# Designing a Minibinder for a DUF2634 Domain-Containing Protein

A lysine stands out from a helical face of the target, a bacterial DUF2634 domain-containing protein, where it meets both leucines and aspartates of a 71-residue minibinder. All structures and effects on binding described here come from computation and have not been tested experimentally.

Target sequence: MTSINTFDLQLTPGELGQQQDLNRVDGRKNLAQAIVNRFYTRRGELTKLGHPSYGSRLYLLMGEPNNIRTRKLAELYIRECLEQESRIAEIKEIRFEPPSRDLDKRNVLLTTIILQPVGESTALNIQLAINL

Starting binder sequence: QEELKELLDLLKKFVNSGSASILLDLAQDIKKYMPNDKQLDEIIKALKNAKDDEDYSKVKSMIKKFIEDNQ

A model of the two together, with the target as the first chain:
Amino acid sequence: MTSINTFDLQLTPGELGQQQDLNRVDGRKNLAQAIVNRFYTRRGELTKLGHPSYGSRLYLLMGEPNNIRTRKLAELYIRECLEQESRIAEIKEIRFEPPSRDLDKRNVLLTTIILQPVGESTALNIQLAINL
Amino acid sequence: QEELKELLDLLKKFVNSGSASILLDLAQDIKKYMPNDKQLDEIIKALKNAKDDEDYSKVKSMIKKFIEDNQ
Repeated sequence: MTSINTFDLQLTPGELGQQQDLNRVDGRKNLAQAIVNRFYTRRGELTKLGHPSYGSRLYLLMGEPNNIRTRKLAELYIRECLEQESRIAEIKEIRFEPPSRDLDKRNVLLTTIILQPVGESTALNIQLAINL
Repeated sequence: QEELKELLDLLKKFVNSGSASILLDLAQDIKKYMPNDKQLDEIIKALKNAKDDEDYSKVKSMIKKFIEDNQ
């Protein structure tokens, strides 16, 4: 693998109030997992299976310092990757935490993605860590 | 400004490969540092209005000229 080691699915607080529809919750988890799978797959890796554009270029960030250029580049690679996912109507926010003072975590880009799924009123919140 | 230089470099990196939404996102970030630049205003307007490959090719040429003028 790759520069992406962790995944943490976090549903918005409103989803707890909407509950009682396990199929809706499962569908949102399925989309979130599909998005993470796209991030974990290097763009071009599936070319021999007929999917040359599937995946992300996030792996190219390995070895880069956690600075404003790297965070903007990560944002652009995330947008590039998610443009392929037809179930996303809109990316509402891509946010990065500032670099950690902890040396073990200084090279980890803690990322929050807030997006609007097609056909839903409630945003989906995805949190992941990108190892640089 | 260092941040502006980084954003212009990224615009150059994505000018040929970037989608309209990626280029627009970059252009709008650059506008925060160059709020009165008329070239940039035209680029942003063209990105918002682009509908086909010809529009897109034209706006990419505008972006390349903008990058050249601000090196």

Around this lysine, Lys72, the target offers nonpolar Ile68, Leu73 and Leu76, aromatic Tyr77, and charged Arg69, Glu75, Arg79, Glu80 and Glu83. Each step alters the binder and is compared with the parent, the best design so far.

## Step 1: Asp25Glu

Problem: What does lengthening this acid in helix 2 do?

Solution: Asp25Glu is predicted to be neutral and is not kept. Asp25 forms a salt bridge with target Lys72 but lies near the like-charged Glu75. Glutamate loses the bridge and remains close to Glu75.

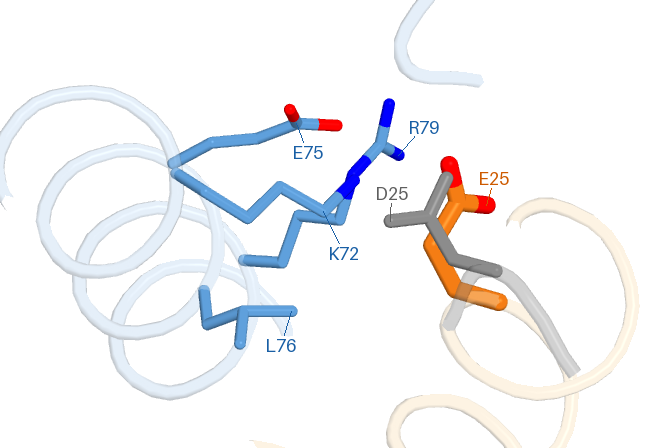
Asp25Glu beside target Lys72 and Glu75, with the old side chain gray, the new one orange and target residues blue. Throughout, dashed lines are the polar contacts of just the one model drawn; the text counts only contacts that most of the models share.

## Step 2: Leu7Ala

Problem: Can a smaller side chain serve at this helix 1 position?

Solution: Leu7Ala is inferior by the score, so leucine stays. Leu7 rests against target Lys72, whereas the variant has no reliable placement. Alanine is probably too short to cover the lysine's hydrocarbon stem.

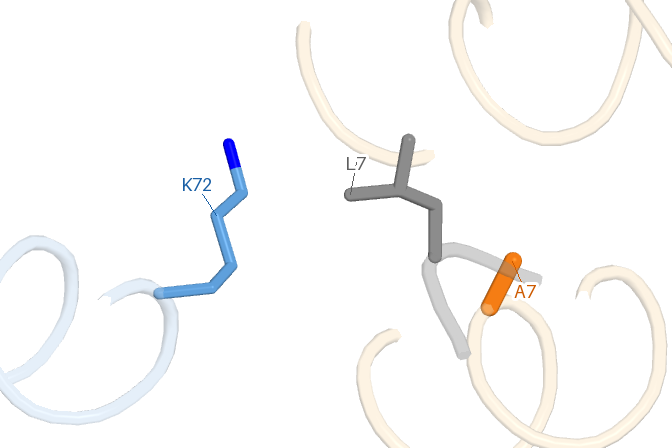
Leu7Ala beside target Lys72.

## Step 3: Asp25Ser

Problem: How does a small, uncharged residue fare at position 25?

Solution: Asp25Ser is strongly favored by the calculation and becomes the parent. In place of the salt bridge, serine hydrogen-bonds to target Lys72 and Glu75 and touches Arg79. Turning repulsion from Glu75 into a hydrogen bond plausibly explains the gain.

Elsewhere in the binder, Ser21 switches its hydrogen bond from Glu83 to Arg79, Leu26 meets Lys72, and Lys13 leaves Leu73.

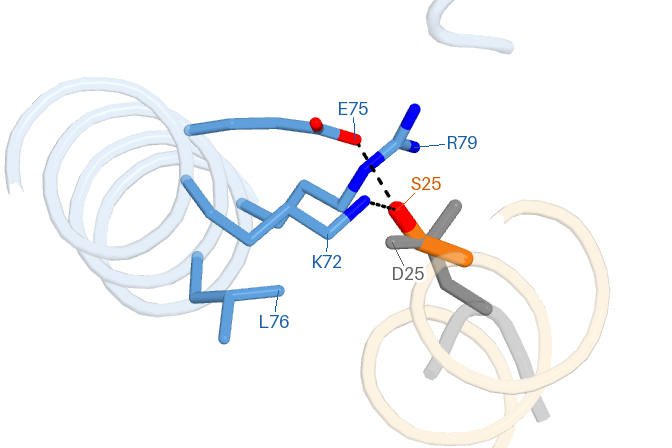
Asp25Ser among target Lys72, Glu75, Leu76 and Arg79.

## Step 4: Leu10Tyr/Phe14Pro

Problem: What follows from putting tyrosine and proline into helix 1?

Solution: Leu10Tyr/Phe14Pro is predicted to be highly deleterious and is discarded. Leu10 lies against target Arg69, Lys72 and Leu73, and Phe14 against Leu73 and Leu76; the variant cannot be positioned with confidence. Tyrosine may crowd the interface, or proline may distort the helix.

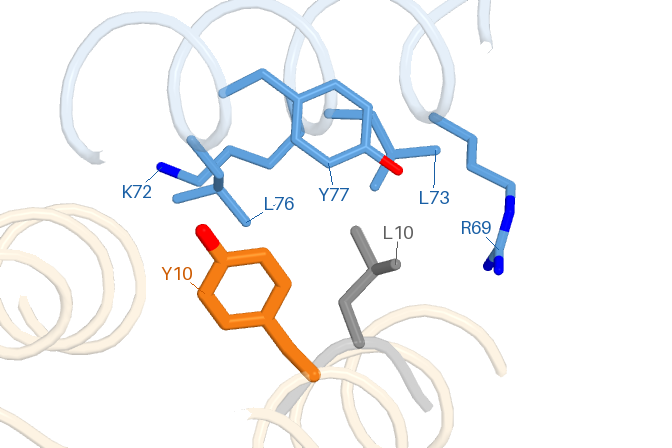
Leu10Tyr laid onto the parent's pose, near target Arg69, Lys72 and Leu73.

## Step 5: Ser19Pro

Problem: Does proline suit the loop before helix 2?

Solution: The calculation strongly disfavors Ser19Pro, and serine remains. Ser19 hydrogen-bonds to target Glu83, while the variant has no dependable binding arrangement. Proline cannot donate that bond and may also reshape the loop.

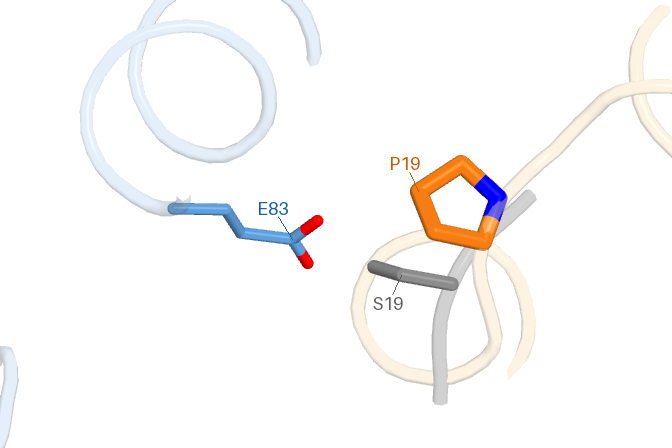
Ser19Pro near target Glu83.

## Step 6: Asp9Asn

Problem: What happens when this helix 1 acid becomes an amide?

Solution: Asp9Asn is predicted to be deleterious and is dropped. The parent's Asp9 forms a salt bridge with target Arg69, but asparagine makes no lasting contact. The charge appears useful in this parent.

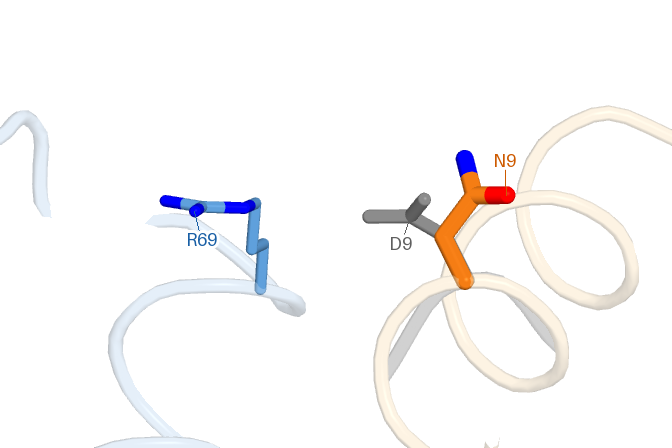
Asp9Asn near target Arg69.

## Step 7: Lys12Ala/Ala50Val

Problem: What is the effect of alanine in helix 1 with valine in a later loop?

Solution: Lys12Ala/Ala50Val is about level by the score, leaving the parent unchanged. Neither position steadily touches the target, before or after. Binder Ser21 loses its hydrogen bond to Arg79 at no evident cost.

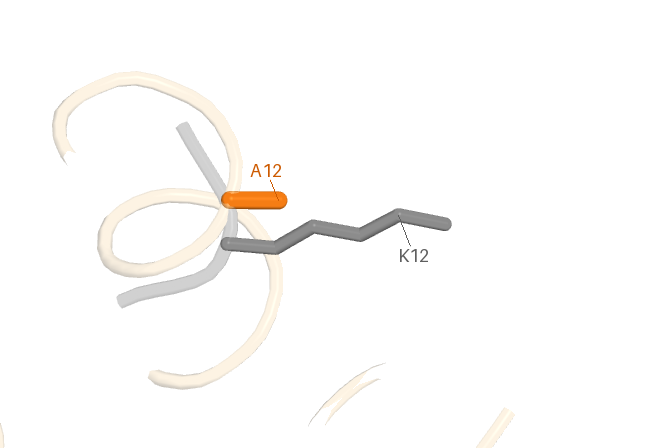
Lys12Ala, with no target residue close enough to draw.

## Step 8: Leu10Phe/Ser21Lys

Problem: How do phenylalanine in helix 1 and lysine in helix 2 fare together?

Solution: Leu10Phe/Ser21Lys is far inferior by the score and is set aside. Leu10's packing and Ser21's bond to target Arg79 give way to an uncertain pose. The ring may fit poorly, or Lys21 may repel Arg79; the pair cannot distinguish these causes.

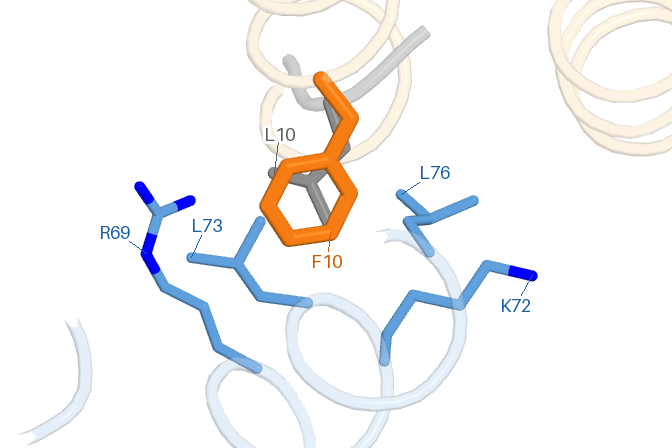
Leu10Phe near target Arg69, Lys72, Leu73 and Leu76.

## Step 9: Ser19Asn/Ser25Asp

Problem: Can asparagine and aspartate replace these loop and helix 2 serines?

Solution: Ser19Asn/Ser25Asp is heavily disfavored by the calculation, so both serines stay. They hydrogen-bond to target Glu83 and to Lys72 and Glu75, respectively, whereas the variant is not reliably placed. Restoring Asp25 reverses step 3 and probably revives the repulsion, leaving Asn19's share unknown.

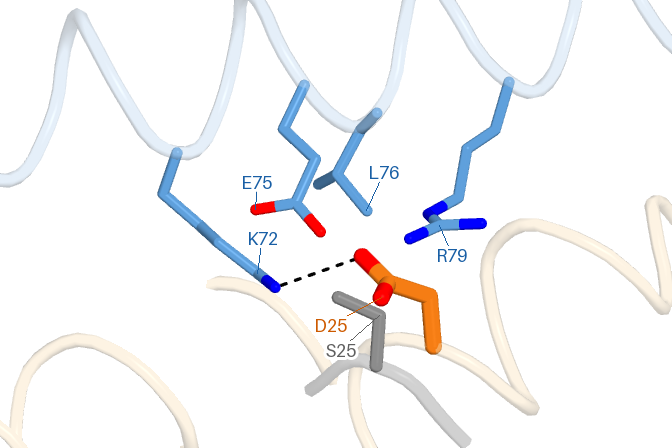
Ser25Asp among target Lys72, Glu75, Leu76 and Arg79.

## Step 10: Leu7Tyr

Problem: What does an aromatic side chain do at position 7?

Solution: Leu7Tyr is predicted to be highly beneficial and is carried forward. Tyrosine keeps leucine's contact with target Lys72 and also reaches Ile68. Together with the alanine result, this suggests that a broad side chain suits this surface.

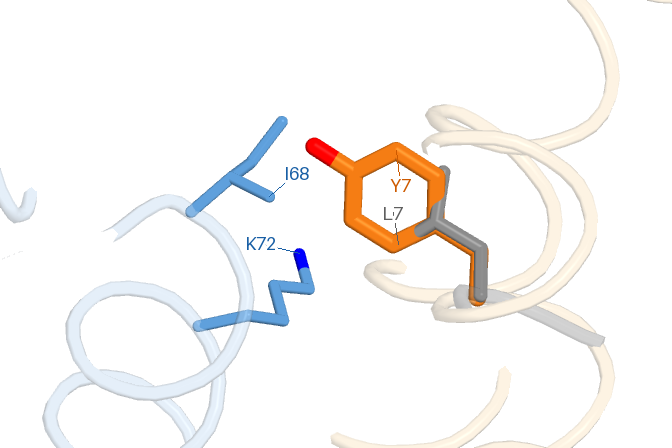
Leu7Tyr beside target Ile68 and Lys72.

## Step 11: Tyr7Arg/Ile22Phe

Problem: What comes of arginine in helix 1 with phenylalanine in helix 2?

Solution: Tyr7Arg/Ile22Phe is far inferior by the score and is not adopted. Tyr7 covers target Ile68 and Lys72, and Ile22 meets Leu76 and Glu80; the variant's placement is uncertain. Arginine could repel Lys72, and phenylalanine could be too bulky.

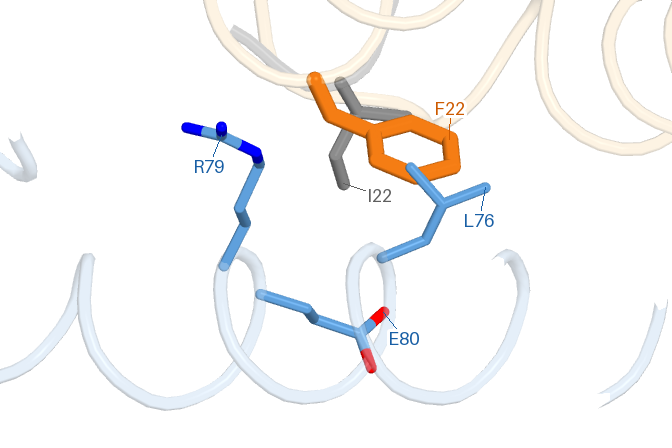
Ile22Phe laid onto the parent's pose, near target Leu76, Arg79 and Glu80.

## Step 12: Ser25Tyr

Problem: Does a larger hydroxyl-bearing residue suit position 25?

Solution: The calculation strongly disfavors Ser25Tyr, and serine is retained. Tyrosine hydrogen-bonds to target Glu75 and lies against Glu75, Leu76 and Arg79, but gives up serine's bonding to Lys72.

Binder Leu10 and Lys13 gain contacts with Leu76 and Leu73, respectively, while Ser21 loses Arg79, Ile22 loses Leu76, and Leu26 loses Lys72. The ring seems to push helix 2 out of position.

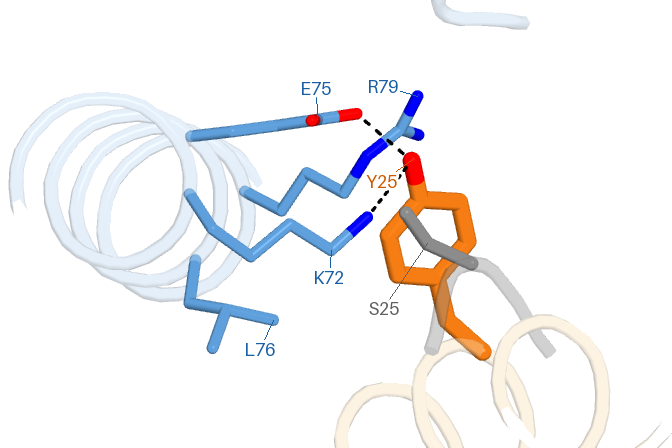
Ser25Tyr among target Lys72, Glu75, Leu76 and Arg79.

## Step 13: Glu6Met/Gly18Lys

Problem: How do methionine in helix 1 and lysine in the following loop compare with the parent?

Solution: Glu6Met/Gly18Lys is superior by the score and becomes the parent. Glu6 packs against target Arg69 and forms a salt bridge with it; methionine instead lies across Ile68 and Arg69. Position 18 makes no steady contact either way.

Binder Glu3 and Tyr7 lose their packing against Ile68, and Asp9 loses its bridge to Arg69. Methionine's nonpolar coverage may compensate, but neither substitution is tested alone.

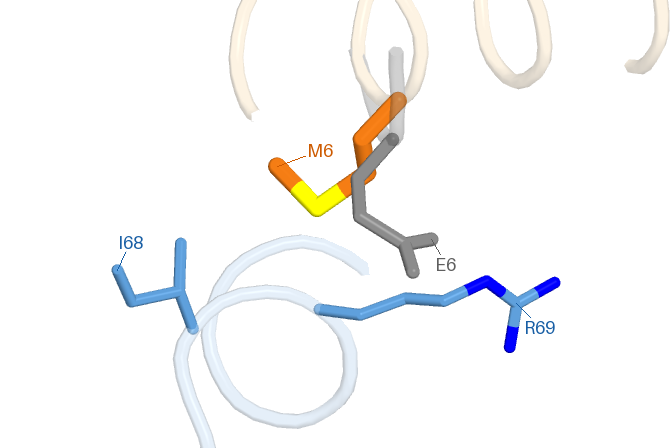
Glu6Met beside target Ile68 and Arg69.

## Step 14: Ile22Ala/Lys38Pro

Problem: What results from alanine in helix 2 with proline in helix 3?

Solution: Ile22Ala/Lys38Pro is predicted to be neutral and is not kept. Ile22 rests on target Leu76 and Glu80, while alanine only grazes Leu76 and Arg79. Position 38 has no steady contact in either design. Binder Leu10, Lys13 and Ser19 gain contacts with Leu76, Leu73 and Glu80, respectively.

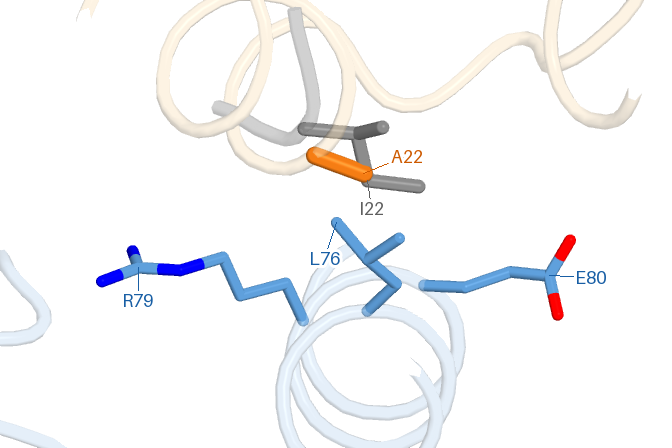
Ile22Ala, from the paired substitution, near target Leu76, Arg79 and Glu80.

## Step 15: Ile22Ala

Problem: What does this alanine do alone?

Solution: Ile22Ala is neither favored nor disfavored, so isoleucine stays. Alanine holds on to target Leu76 but loses Glu80. Leu10, Lys13 and Ser19 gain the same contacts as in step 14, which may offset the lost bulk.

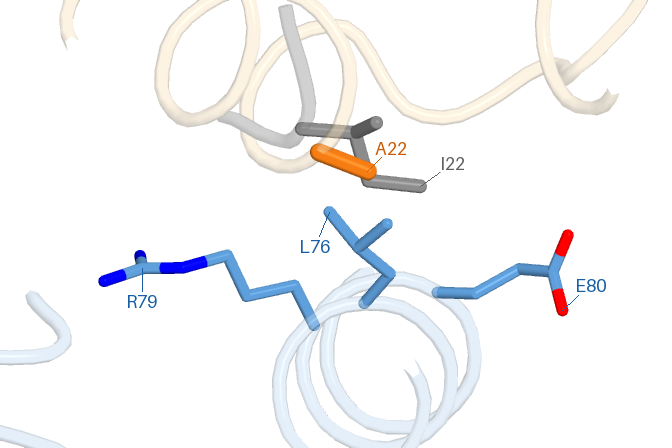
Ile22Ala alone, near target Leu76, Arg79 and Glu80.

## Step 16: Leu10Lys

Problem: How does a positive charge fare at position 10?

Solution: Leu10Lys is predicted to be severely deleterious and is discarded. Leucine nestles against target Lys72 and Leu73, whereas the variant finds no dependable pose. Lysine probably brings an unwelcome charge to nonpolar packing near Arg69 and Lys72.

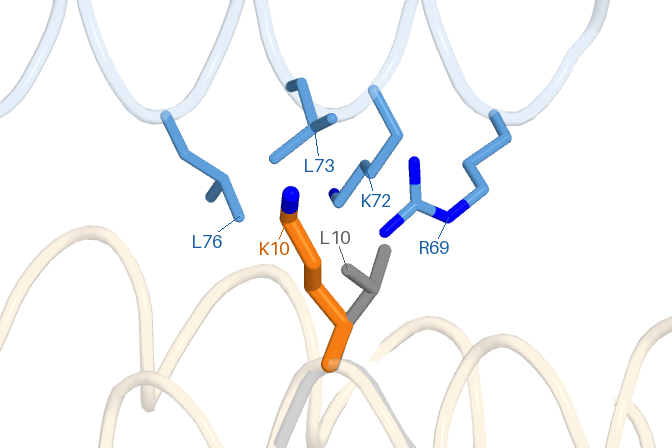
Leu10Lys laid onto the parent's pose, near target Arg69, Lys72 and Leu73.

## Step 17: Gln1Ser

Problem: What does changing the binder's first residue do?

Solution: Gln1Ser is roughly equivalent by the score, and the parent stands. Neither residue steadily contacts the target from this terminal loop.

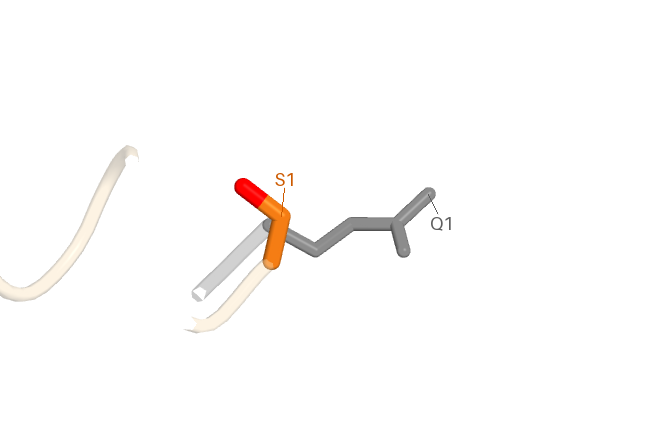
Gln1Ser, with no target residue close enough to draw.

## Step 18: Glu3Leu/Ala20Arg

Problem: What do leucine early in helix 1 and arginine early in helix 2 do?

Solution: Glu3Leu/Ala20Arg is predicted to be neutral and is not adopted. Leucine packs against target Ile68, which Glu3 only brushes. Arginine just reaches Glu83, where Ala20 has no steady contact, and binder Ser21 gains packing against Arg79. The contacts do not explain the lack of benefit.

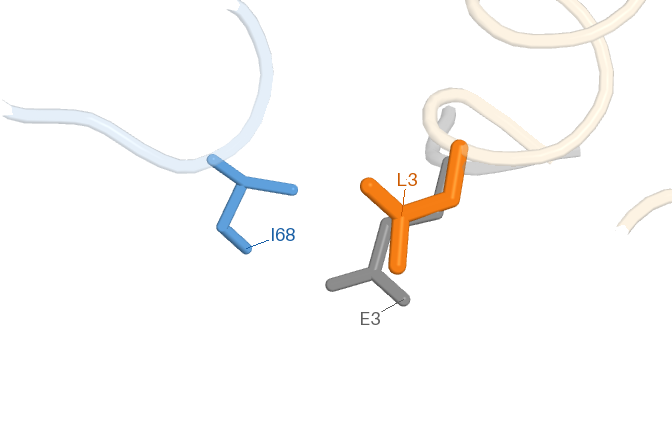
Glu3Leu beside target Ile68.

## Step 19: Met6Phe/Ile22Trp

Problem: How do aromatic rings fare at these positions in helices 1 and 2?

Solution: Met6Phe/Ile22Trp is strongly disfavored by the calculation and is dropped. Met6 covers target Ile68 and Arg69, and Ile22 meets Leu76 and Glu80, but the variant cannot be placed reliably. Crowding at position 22 would fit step 11, although Phe6 may also be responsible.

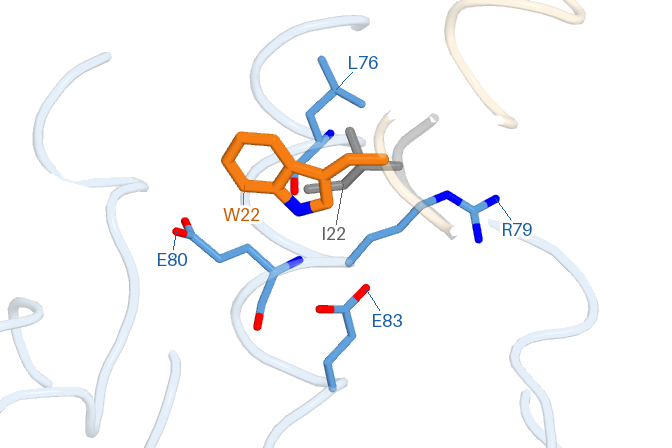
Ile22Trp near target Leu76, Arg79, Glu80 and Glu83.

## The final design

The best design is the step 13 parent, carrying Glu6Met/Leu7Tyr/Gly18Lys/Asp25Ser. It is far superior to the start by the score, and its interface is predicted with confidence.

Final binder sequence: QEELKMYLDLLKKFVNSKSASILLSLAQDIKKYMPNDKQLDEIIKALKNAKDDEDYSKVKSMIKKFIEDNQ

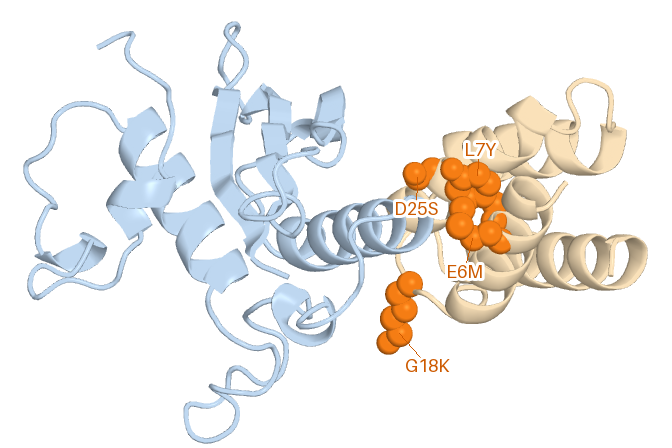
The final complex, with the target pale blue, the binder pale orange and side chains that differ from the start as orange spheres.

## What this target wants from a binder

The predictions favor surrounding target Lys72 with both packing and polar partners. Binder Tyr7, Leu10 and Leu26 lie against it, Asp29 supplies a salt bridge, and a small, uncharged Ser25 links it to Glu75. Serine at position 25 and tyrosine at position 7 have the clearest individual support.

The favored design also covers the target's nonpolar stripe: Met6 on Ile68 and Arg69, Leu10 on Leu73, Phe14 on Leu73, Leu76 and Tyr77, and Ile22 and Leu26 on Leu76. Position 22 tolerates alanine. At the polar edge, Ser19 hydrogen-bonds to target Glu83 and Ser21 to Arg79, though the latter bond appears dispensable.

The predictions argue against an acid or tyrosine at binder position 25, alanine at 7, lysine at 10 and proline at 19. Aromatic rings at 10 and 22 are also suspect, but that evidence comes only from paired substitutions.